# Mutating a minibinder against phosphoheptose isomerase

Target, phosphoheptose isomerase: MVDAHIEAVNGFFMQNATQLEALALTVSKAINNGNKVLLCGNGGSASDAQHIAAEFVGRFVNNRRALASIALTTDTSILTAVGNDYGYDEVFSRQVEGLGKTGDVLIAISTSGNSANIIKAVASAKQLGIQTVSLTGKKGGTLHGLCDYNFCVEYPTTAHIQECHITFLHMLCALVEENLGF

Starting binder: GLEELIEEVARGIPDPDARSLFRAWATAFVFFHEDVARGRADPSSLRIYEVAGRKLFSTPPLRAGAERFIALLRENGEPDMAASLLSYENQ

Computed backbone of the complex, before any changes:
Amino acid sequence: MVDAHIEAVNGFFMQNATQLEALALTVSKAINNGNKVLLCGNGGSASDAQHIAAEFVGRFVNNRRALASIALTTDTSILTAVGNDYGYDEVFSRQVEGLGKTGDVLIAISTSGNSANIIKAVASAKQLGIQTVSLTGKKGGTLHGLCDYNFCVEYPTTAHIQECHITFLHMLCALVEENLGF
Amino acid sequence: GLEELIEEVARGIPDPDARSLFRAWATAFVFFHEDVARGRADPSSLRIYEVAGRKLFSTPPLRAGAERFIALLRENGEPDMAASLLSYENQ
């Protein structure tokens, strides 16, 4: 029996290969210009965000220089202070405002596409001239189509959506390494 | 089909992150191979195909899986795809 994961991955990549290559070029150029990759997500997608930031800063496959990236999901002092003082809808957008710079790239992960804190982070990023990327699932929700790059895993199961998202982000890291000569 | 061969190799990879990564790169390789072989692939698809081939061999947890996948491809009537994947062994 064919694994539902393989079917979801296959369909998703069939539809998005050209846009993935374009995103990889954009990320590579941003890093070479001294900009950075910001990532945000909730629950399991928060873990995916920090995993991928580590692949950029540490390494993915090849021993090479650190590539600038920050997951906005890990600083419990920021999350609790912003959540307590401004509300949890603001926990990522506040960090985009404080840490983001024109020319950065924000990768915004929401399996439903309707997470308020993710949508607000994207809105703040756009106001600052940060390039925006959505990774969504199901039918894409409100978020799909709002970013400069939009990737929706059109599949109903959250676990499979997240598997496709982390796989996509690994492929992005590999393409960025290739583009930068590593 | 070829999806079943990918899953057979993947089930033998104990680390879940490596297993997921093998599925992704092997699926990309298989999916784009026919278009590349026929000369129909656009530049982005060719790039992903080439990266997939290299990553299956250059990612240490995946190398044994890539070798096993080549063996399965040969056994299941895909010698040209097996040869193509093997060509990335030292890249």
């Amino acid at each position: 029996m064919v694994d539902a994961h393989i079917e979801a991955v296959n369909g998703f990549f069939m539809q998005n290969a050209t846009q993935l290559e374009a995103l990889a070029l954009t990320v590579s150029k941003a890093i070479n210009n001294g900009n950075k990759v910001l990532l945000c997500g909730n629950g399991g997608s928060a873990s995916d965000a920090q995993h991928i930031a580590a692949e950029f800063v540490g390494r993915f496959v090849n021993n090479r220089r650190a590539l600038a990236s920050i997951a906005l999901t890990t600083d419990t002092s920021i999350l609790t202070a912003v959540g307590n003082d401004y509300g949890y809808d603001e926990v990522f957008s506040r960090q985009v405002e404080g840490l983001g710079k024109t020319g950065d790239v924000l990768i915004a992960i929401s399996t439903s596409g309707n997470s308020a804190n993710i949508i607000k982070a994207v809105a703040s990023a756009k106001q600052l001239g940060i390039q925006t990327v959505s990774l969504t699932g199901k039918k894409g929700g409100t978020l799909h189509g709002l970013c400069d790059y939009n990737f929706c895993v059109e599949y109903p199961t959250t676990a499979h959506i997240q598997e496709c998202h982390i796989t996509f982000l690994h492929m992005l890291c590999a393409l960025v390494e290739e583009n930068l000569g590593f | 089909g070829l999806e079943e061969l990918i899953e057979e190799v993947a089930r033998g990879i104990p680390d879940p992150d490596a297993r997921s990564l093998f599925r992704a790169w092997a699926t990309a390789f298989v999916f784009f191979h026919e278009d590349v072989a026929r000369g129909r692939a656009d530049p982005s698809s060719l790039r992903i195909y080439e990266v997939a081939g290299r990553k299956l061999f250059s990612t240490p947890p995946l190398r044994a899986g890539a070798e096993r996948f080549i063996a399965l491809l040969r056994e299941n009537g895909e010698p040209d795809m097996a040869a193509s994947l093997l060509s990335y062994e030292n890249q």

Every complex described here was modelled, and every binding outcome was predicted from those models rather than measured.

1. The first mutant carried V51→H in binder helix 3, where the valine had rested against target E178. The predicted change in binding was a decrease, so the starting design remained the current lead. The mutant could not be placed on the target with confidence, leaving no new contacts to inspect. A larger, polar ring may have fitted poorly in a space that suited a compact hydrophobic side chain.

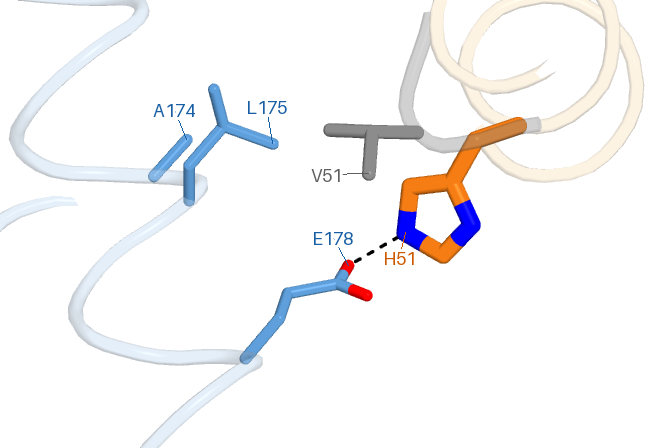
Binder V51→H beside target A174, L175 and E178, with the old side chain gray, the new one orange and target residues blue. The close-ups each come from a single predicted structure, whose polar contacts are dashed; only those that persist from model to model count as bonds in the text.

2. E7→H replaced a glutamate in binder helix 1 that had no consistent contact with the target. With this mutation applied, predicted binding was reduced, and the glutamate was kept. No reliable complex emerged, and the contacts did not explain the loss. An indirect effect on the binder's charge or helix stability was one possibility.

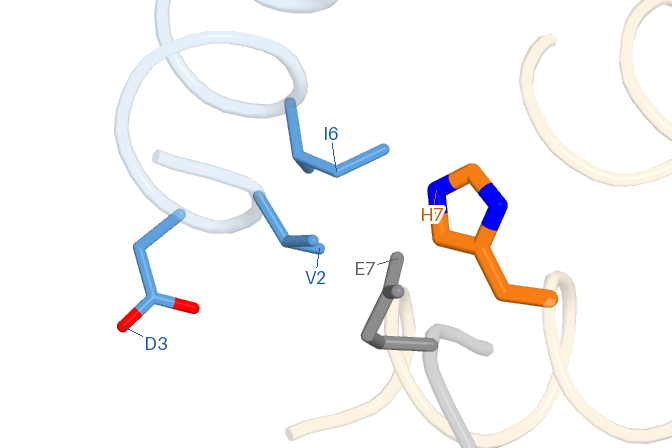
Binder E7→H with target V2, D3 and I6.

3. I48→Y changed an isoleucine in binder helix 3 that had nestled against target A17 and L20. In the model, the mutation appeared to leave the binder worse at binding, and it was dropped. The mutant's position on the target was uncertain. Tyrosine's long ring and polar hydroxyl were plausibly hard to accommodate on this hydrophobic patch.

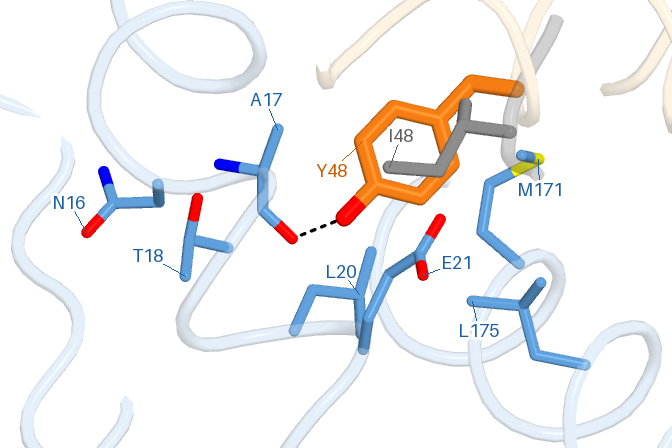
Binder I48→Y with target residues including A17, L20, M171 and L175.

4. This mutant combined W25→F in binder helix 2 with I48→K. The tryptophan had touched target M171 and A174, and the isoleucine target A17 and L20. As a result of the pair, predicted affinity fell, and the starting design stayed the current lead. Again there was no dependable binding arrangement. Burying a lysine's charge among hydrophobic residues would be costly, although the effects of the two mutations could not be separated.

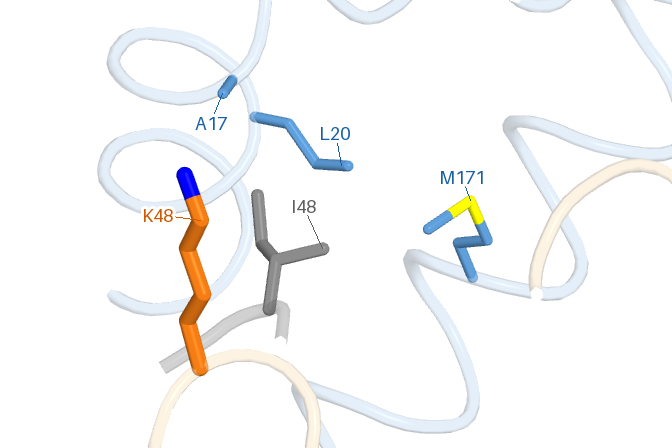
Binder I48→K, laid onto the earlier design's pose, with target A17, L20 and M171.

5. L21→K and F31→A both altered binder helix 2, where the leucine had lain against target F60 and H170 and the phenylalanine against target N10 and M14. The computed effect was an increase in binding, and this mutant became the current lead. Binder K21 kept both of the leucine's partners and added a salt bridge to target E55, while binder A31 only grazed target N10 and M14. Binder D17 also came near the like-charged E55. Lysine can pack with its hydrocarbon stem while pairing its charged tip, and alanine may have relieved crowding, but neither could be credited alone.

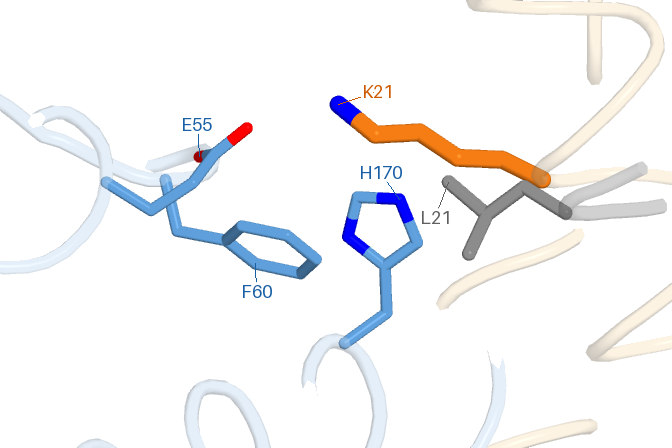
Binder L21→K with target E55, F60 and H170.

6. A28→V enlarged an alanine in binder helix 2 that had touched target M171 in the starting design but had no steady partner in the current lead. With the valine in place, predicted binding was greatly enhanced, and the mutation was carried forward. Binder V28 packed against target F13 and M171. Elsewhere, binder V30 met target I6, binder K21 settled against target E55, and the backbone of binder L2 hydrogen-bonded to target D3. Valine's extra methyl groups probably filled a hydrophobic gap and helped seat the helix.

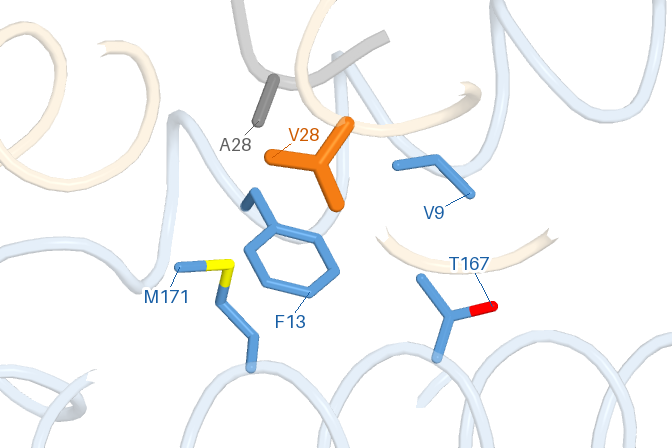
Binder A28→V with target V9, F13, T167 and M171.

7. Next came L2→R in binder helix 1 together with W25→Y. The leucine's backbone had hydrogen-bonded to target D3, while the tryptophan had touched target A174 and hydrogen-bonded to the backbone of target H170. The modelled binder appeared better at binding and became the current lead. Binder R2 kept the backbone bond, and binder Y25 lay across target H170, M171 and A174. Binder S44 and I48 also reached target T18 and L20, respectively. The smaller ring may have let the surfaces settle together, though the arginine could also have contributed.

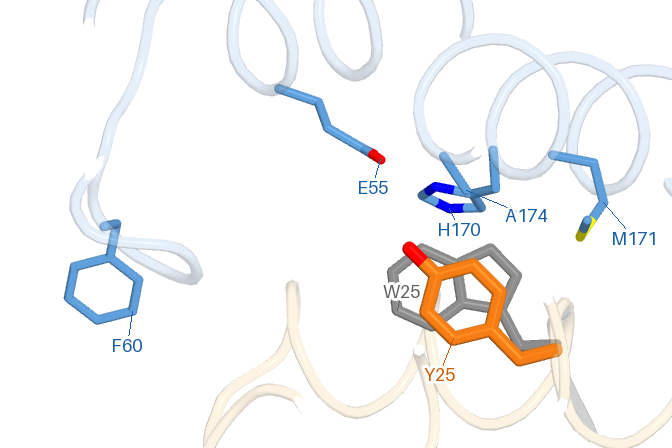
Binder W25→Y with target E55, F60, H170, M171 and A174.

8. A31→I and F32→L changed neighbors in binder helix 2. The alanine had contacted target N10, and the phenylalanine target F13 and M14. Predicted affinity held about level, and the pair was not adopted. The isoleucine spread over target V9, N10 and F13, whereas the leucine merely brushed target M14. Packing gained at one position may have offset packing lost at the other.

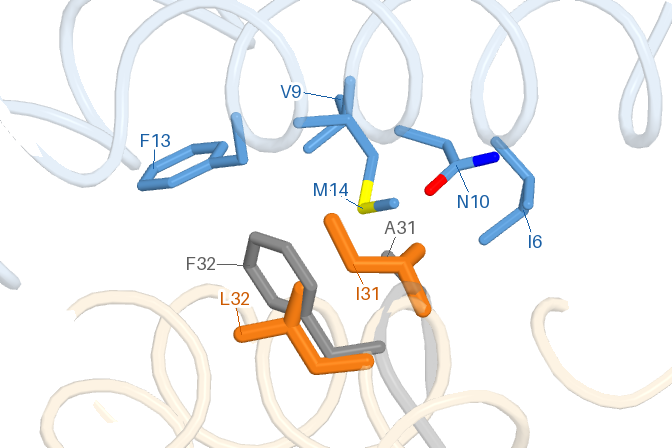
Binder A31→I and F32→L with target I6, V9, N10, F13 and M14.

9. This mutant paired E3→H with K21→N. Binder E3, in helix 1, had packed against target H5 and I6 and made backbone-mediated hydrogen bonds with target D3 and H5, despite sharing D3's negative charge. Binder K21 had leaned on target E55 and H170. The predicted change in binding was negligible, so the current lead stood. The new histidine touched only target H5, the asparagine hydrogen-bonded to target E55 and H170, and binder D17 lost both a hydrogen bond to target H51 and its closeness to E55. Reduced charge repulsion may have balanced the lost contacts.

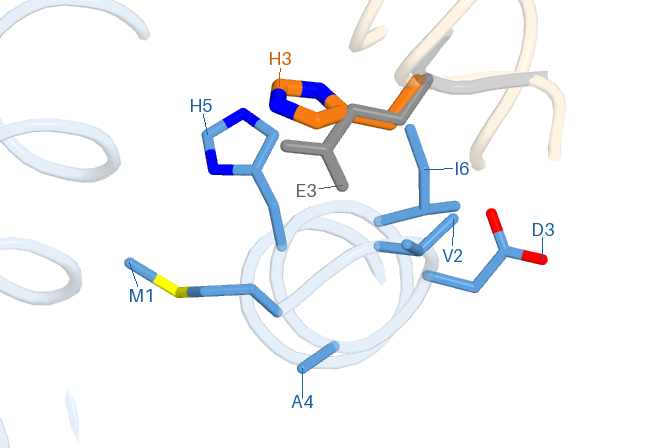
Binder E3→H with target residues M1 through I6.

10. Y25→F was combined with K55→R in binder helix 3. The tyrosine had covered target H170, M171 and A174. The lysine had touched target A174 and E178, formed a salt bridge with E177 and hydrogen-bonded to the backbone of F182. With both mutations applied, predicted binding was maintained, and neither was kept. Phenylalanine retained the tyrosine's partners, and arginine formed salt bridges with target E177 and E178. This suggested that the ring at position 25 mattered more than its hydroxyl, and that either positive residue could serve at 55.

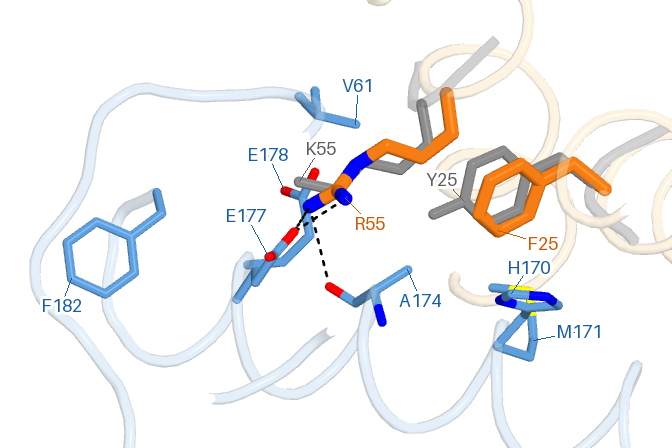
Binder K55→R and Y25→F with target residues including H170, M171, A174, E177 and E178.

11. G1→K and A24→S changed the binder's first residue, which had scarcely reached target D3, and a helix 2 alanine that had sat against target T167 and H170. In the model, the binder appeared no better or worse at binding, and the current lead was unchanged. The lysine's backbone hydrogen-bonded to target D3, while the serine kept the alanine's contacts and hydrogen-bonded to target H170. Binder S20 lost its own bond to that histidine, so one hydrogen bond may simply have replaced another.

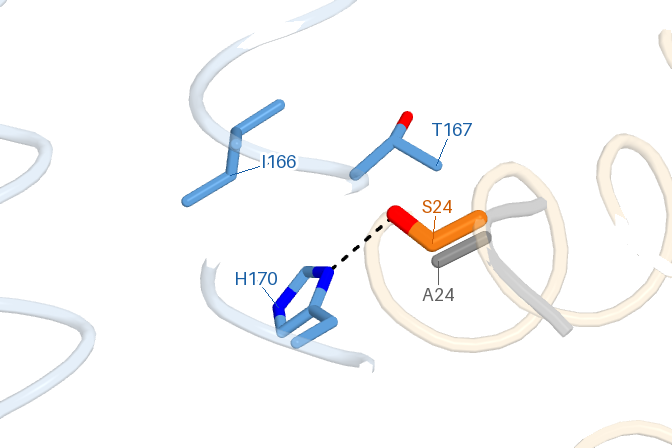
Binder A24→S with target I166, T167 and H170.

12. A24→S was then paired with F32→L, replacing the alanine beside target T167 and H170 and the phenylalanine beside target F13 and M14. As a result, predicted affinity rose, and this mutant became the current lead. The serine again took over binder S20's hydrogen bond to target H170, and the leucine packed against target M14 alone. Binder K21 regained its salt bridge to target E55, binder E3 bonded to the backbone of target I6, and binder A31 reached target V9. Each mutation had already appeared in a neutral pair, so the benefit may have depended on their combination.

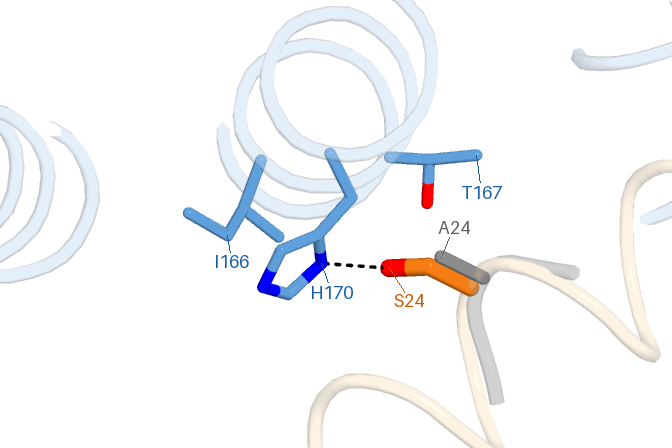
Binder A24→S in this mutant, beside target I166, T167 and H170.

13. R2→L and E3→D altered the start of binder helix 1. The arginine had made a backbone hydrogen bond and a salt bridge with target D3, and the glutamate had hydrogen-bonded along target D3 to I6. Computed binding showed essentially no change, and the pair was set aside. The leucine kept only the backbone bond, while the shorter aspartate touched target D3 and I6 without hydrogen bonds. The lost polar contacts apparently added little, perhaps because water competed for them.

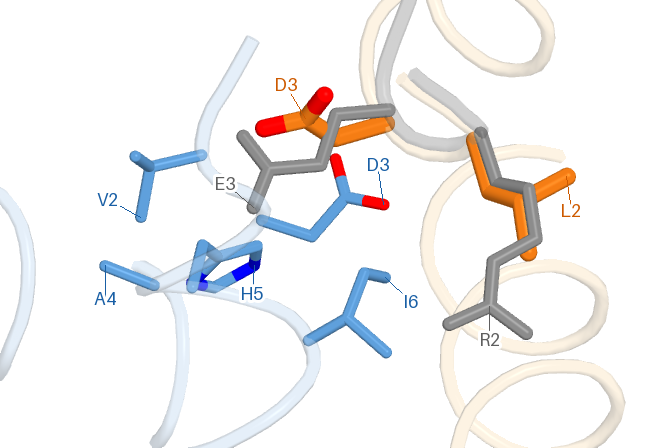
Binder E3→D and R2→L with target V2, D3, A4, H5 and I6.

14. R2→L was next combined with R40→E, replacing the arginine paired with target D3 and a binder loop arginine that had only skimmed target M14. With these applied, expected binding stayed about the same, and so the current lead remained. The leucine again preserved the backbone bond, and the glutamate stayed at the fringe of target M14. Neither positive charge seemed essential.

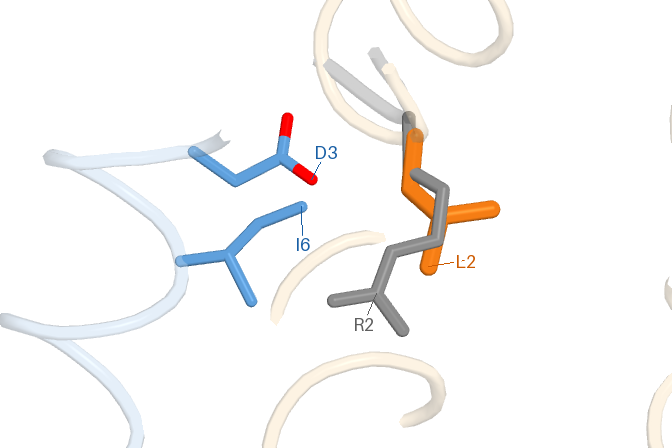
Binder R2→L with target D3 and I6.

15. I48→V shortened the binder isoleucine that by now contacted target F13, A17, L20 and L175. The modelled binder appeared to bind about as well as the current lead, which was retained. Valine touched only target F13, while binder S44 picked up target T18. The thinner packing carried no evident penalty, suggesting that this site tolerated a slightly smaller hydrophobic residue more readily than a bulky or charged one.

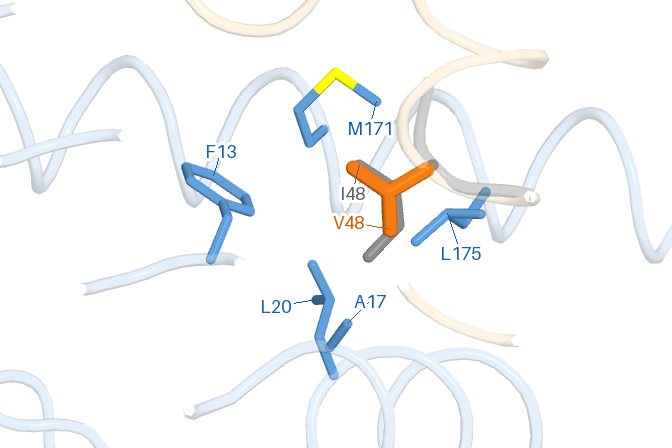
Binder I48→V with target F13, A17, L20, M171 and L175.

16. This mutant carried I6→V and K21→L. Binder I6, in helix 1, had lightly brushed the target's own I6, and binder K21 had packed against target H170 and formed a salt bridge with target E55. Predicted affinity held, and neither mutation was adopted. The valine made no lasting contact, the leucine returned to target F60 and H170, and binder D17 regained its hydrogen bond to target H51. These contacts may have compensated for the salt bridge, a caution against crediting lysine alone for mutant 5.

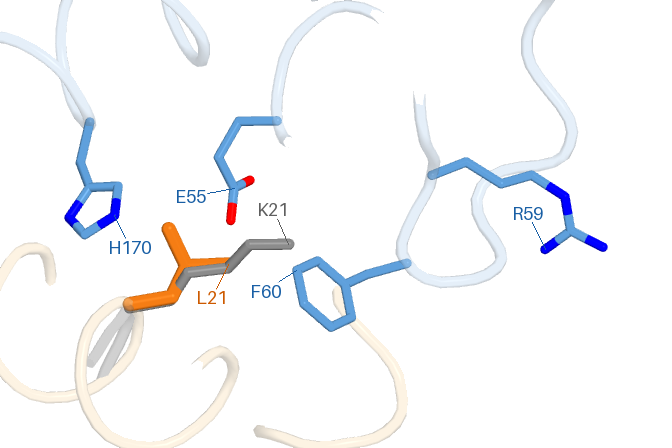
Binder K21→L with target E55, R59, F60 and H170.

The best design overall was mutant 12, which carried L2→R, L21→K, A24→S, W25→Y, A28→V, F31→A and F32→L. Its interface was modelled with confidence, and it was predicted to bind far better than the starting design.

Final binder: GREELIEEVARGIPDPDARSKFRSYATVFVALHEDVARGRADPSSLRIYEVAGRKLFSTPPLRAGAERFIALLRENGEPDMAASLLSYENQ

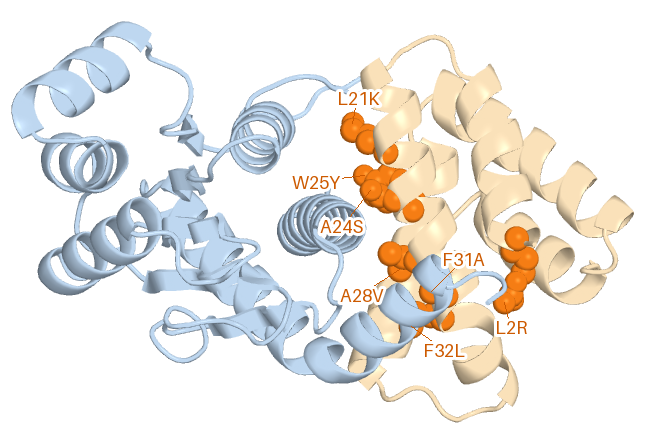
The whole final complex, with the target pale blue, the binder pale orange and side chains that differ from the start as orange spheres.

Taken together, the predictions favored a closely fitted hydrophobic center, with binder helices 2 and 3 covering target F13, M171, A174 and L175. The clearest preference was for valine over alanine at binder position 28, the only single mutation to give a large predicted gain. Compact branched side chains also suited binder positions 48 (isoleucine or valine) and 51 (valine), and a tyrosine or phenylalanine ring suited position 25. Serine at 24, alanine at 31 and leucine at 32 belonged to favored combinations, although none was tested alone.

Around that center, the favored design met the target's glutamates with positive charges: binder K21, R47, R54 and K55 paired with target E55, E21, E178 and E177, respectively. Binder positions 47 and 54 were never varied. In paired mutations, position 55 accepted arginine, position 21 accepted leucine or asparagine, and the binder's first three residues were permissive. The predictions argued against tyrosine, and probably lysine, at binder position 48, against histidine at 51, and against histidine in place of binder E7, even though that glutamate had no steady contact with the target.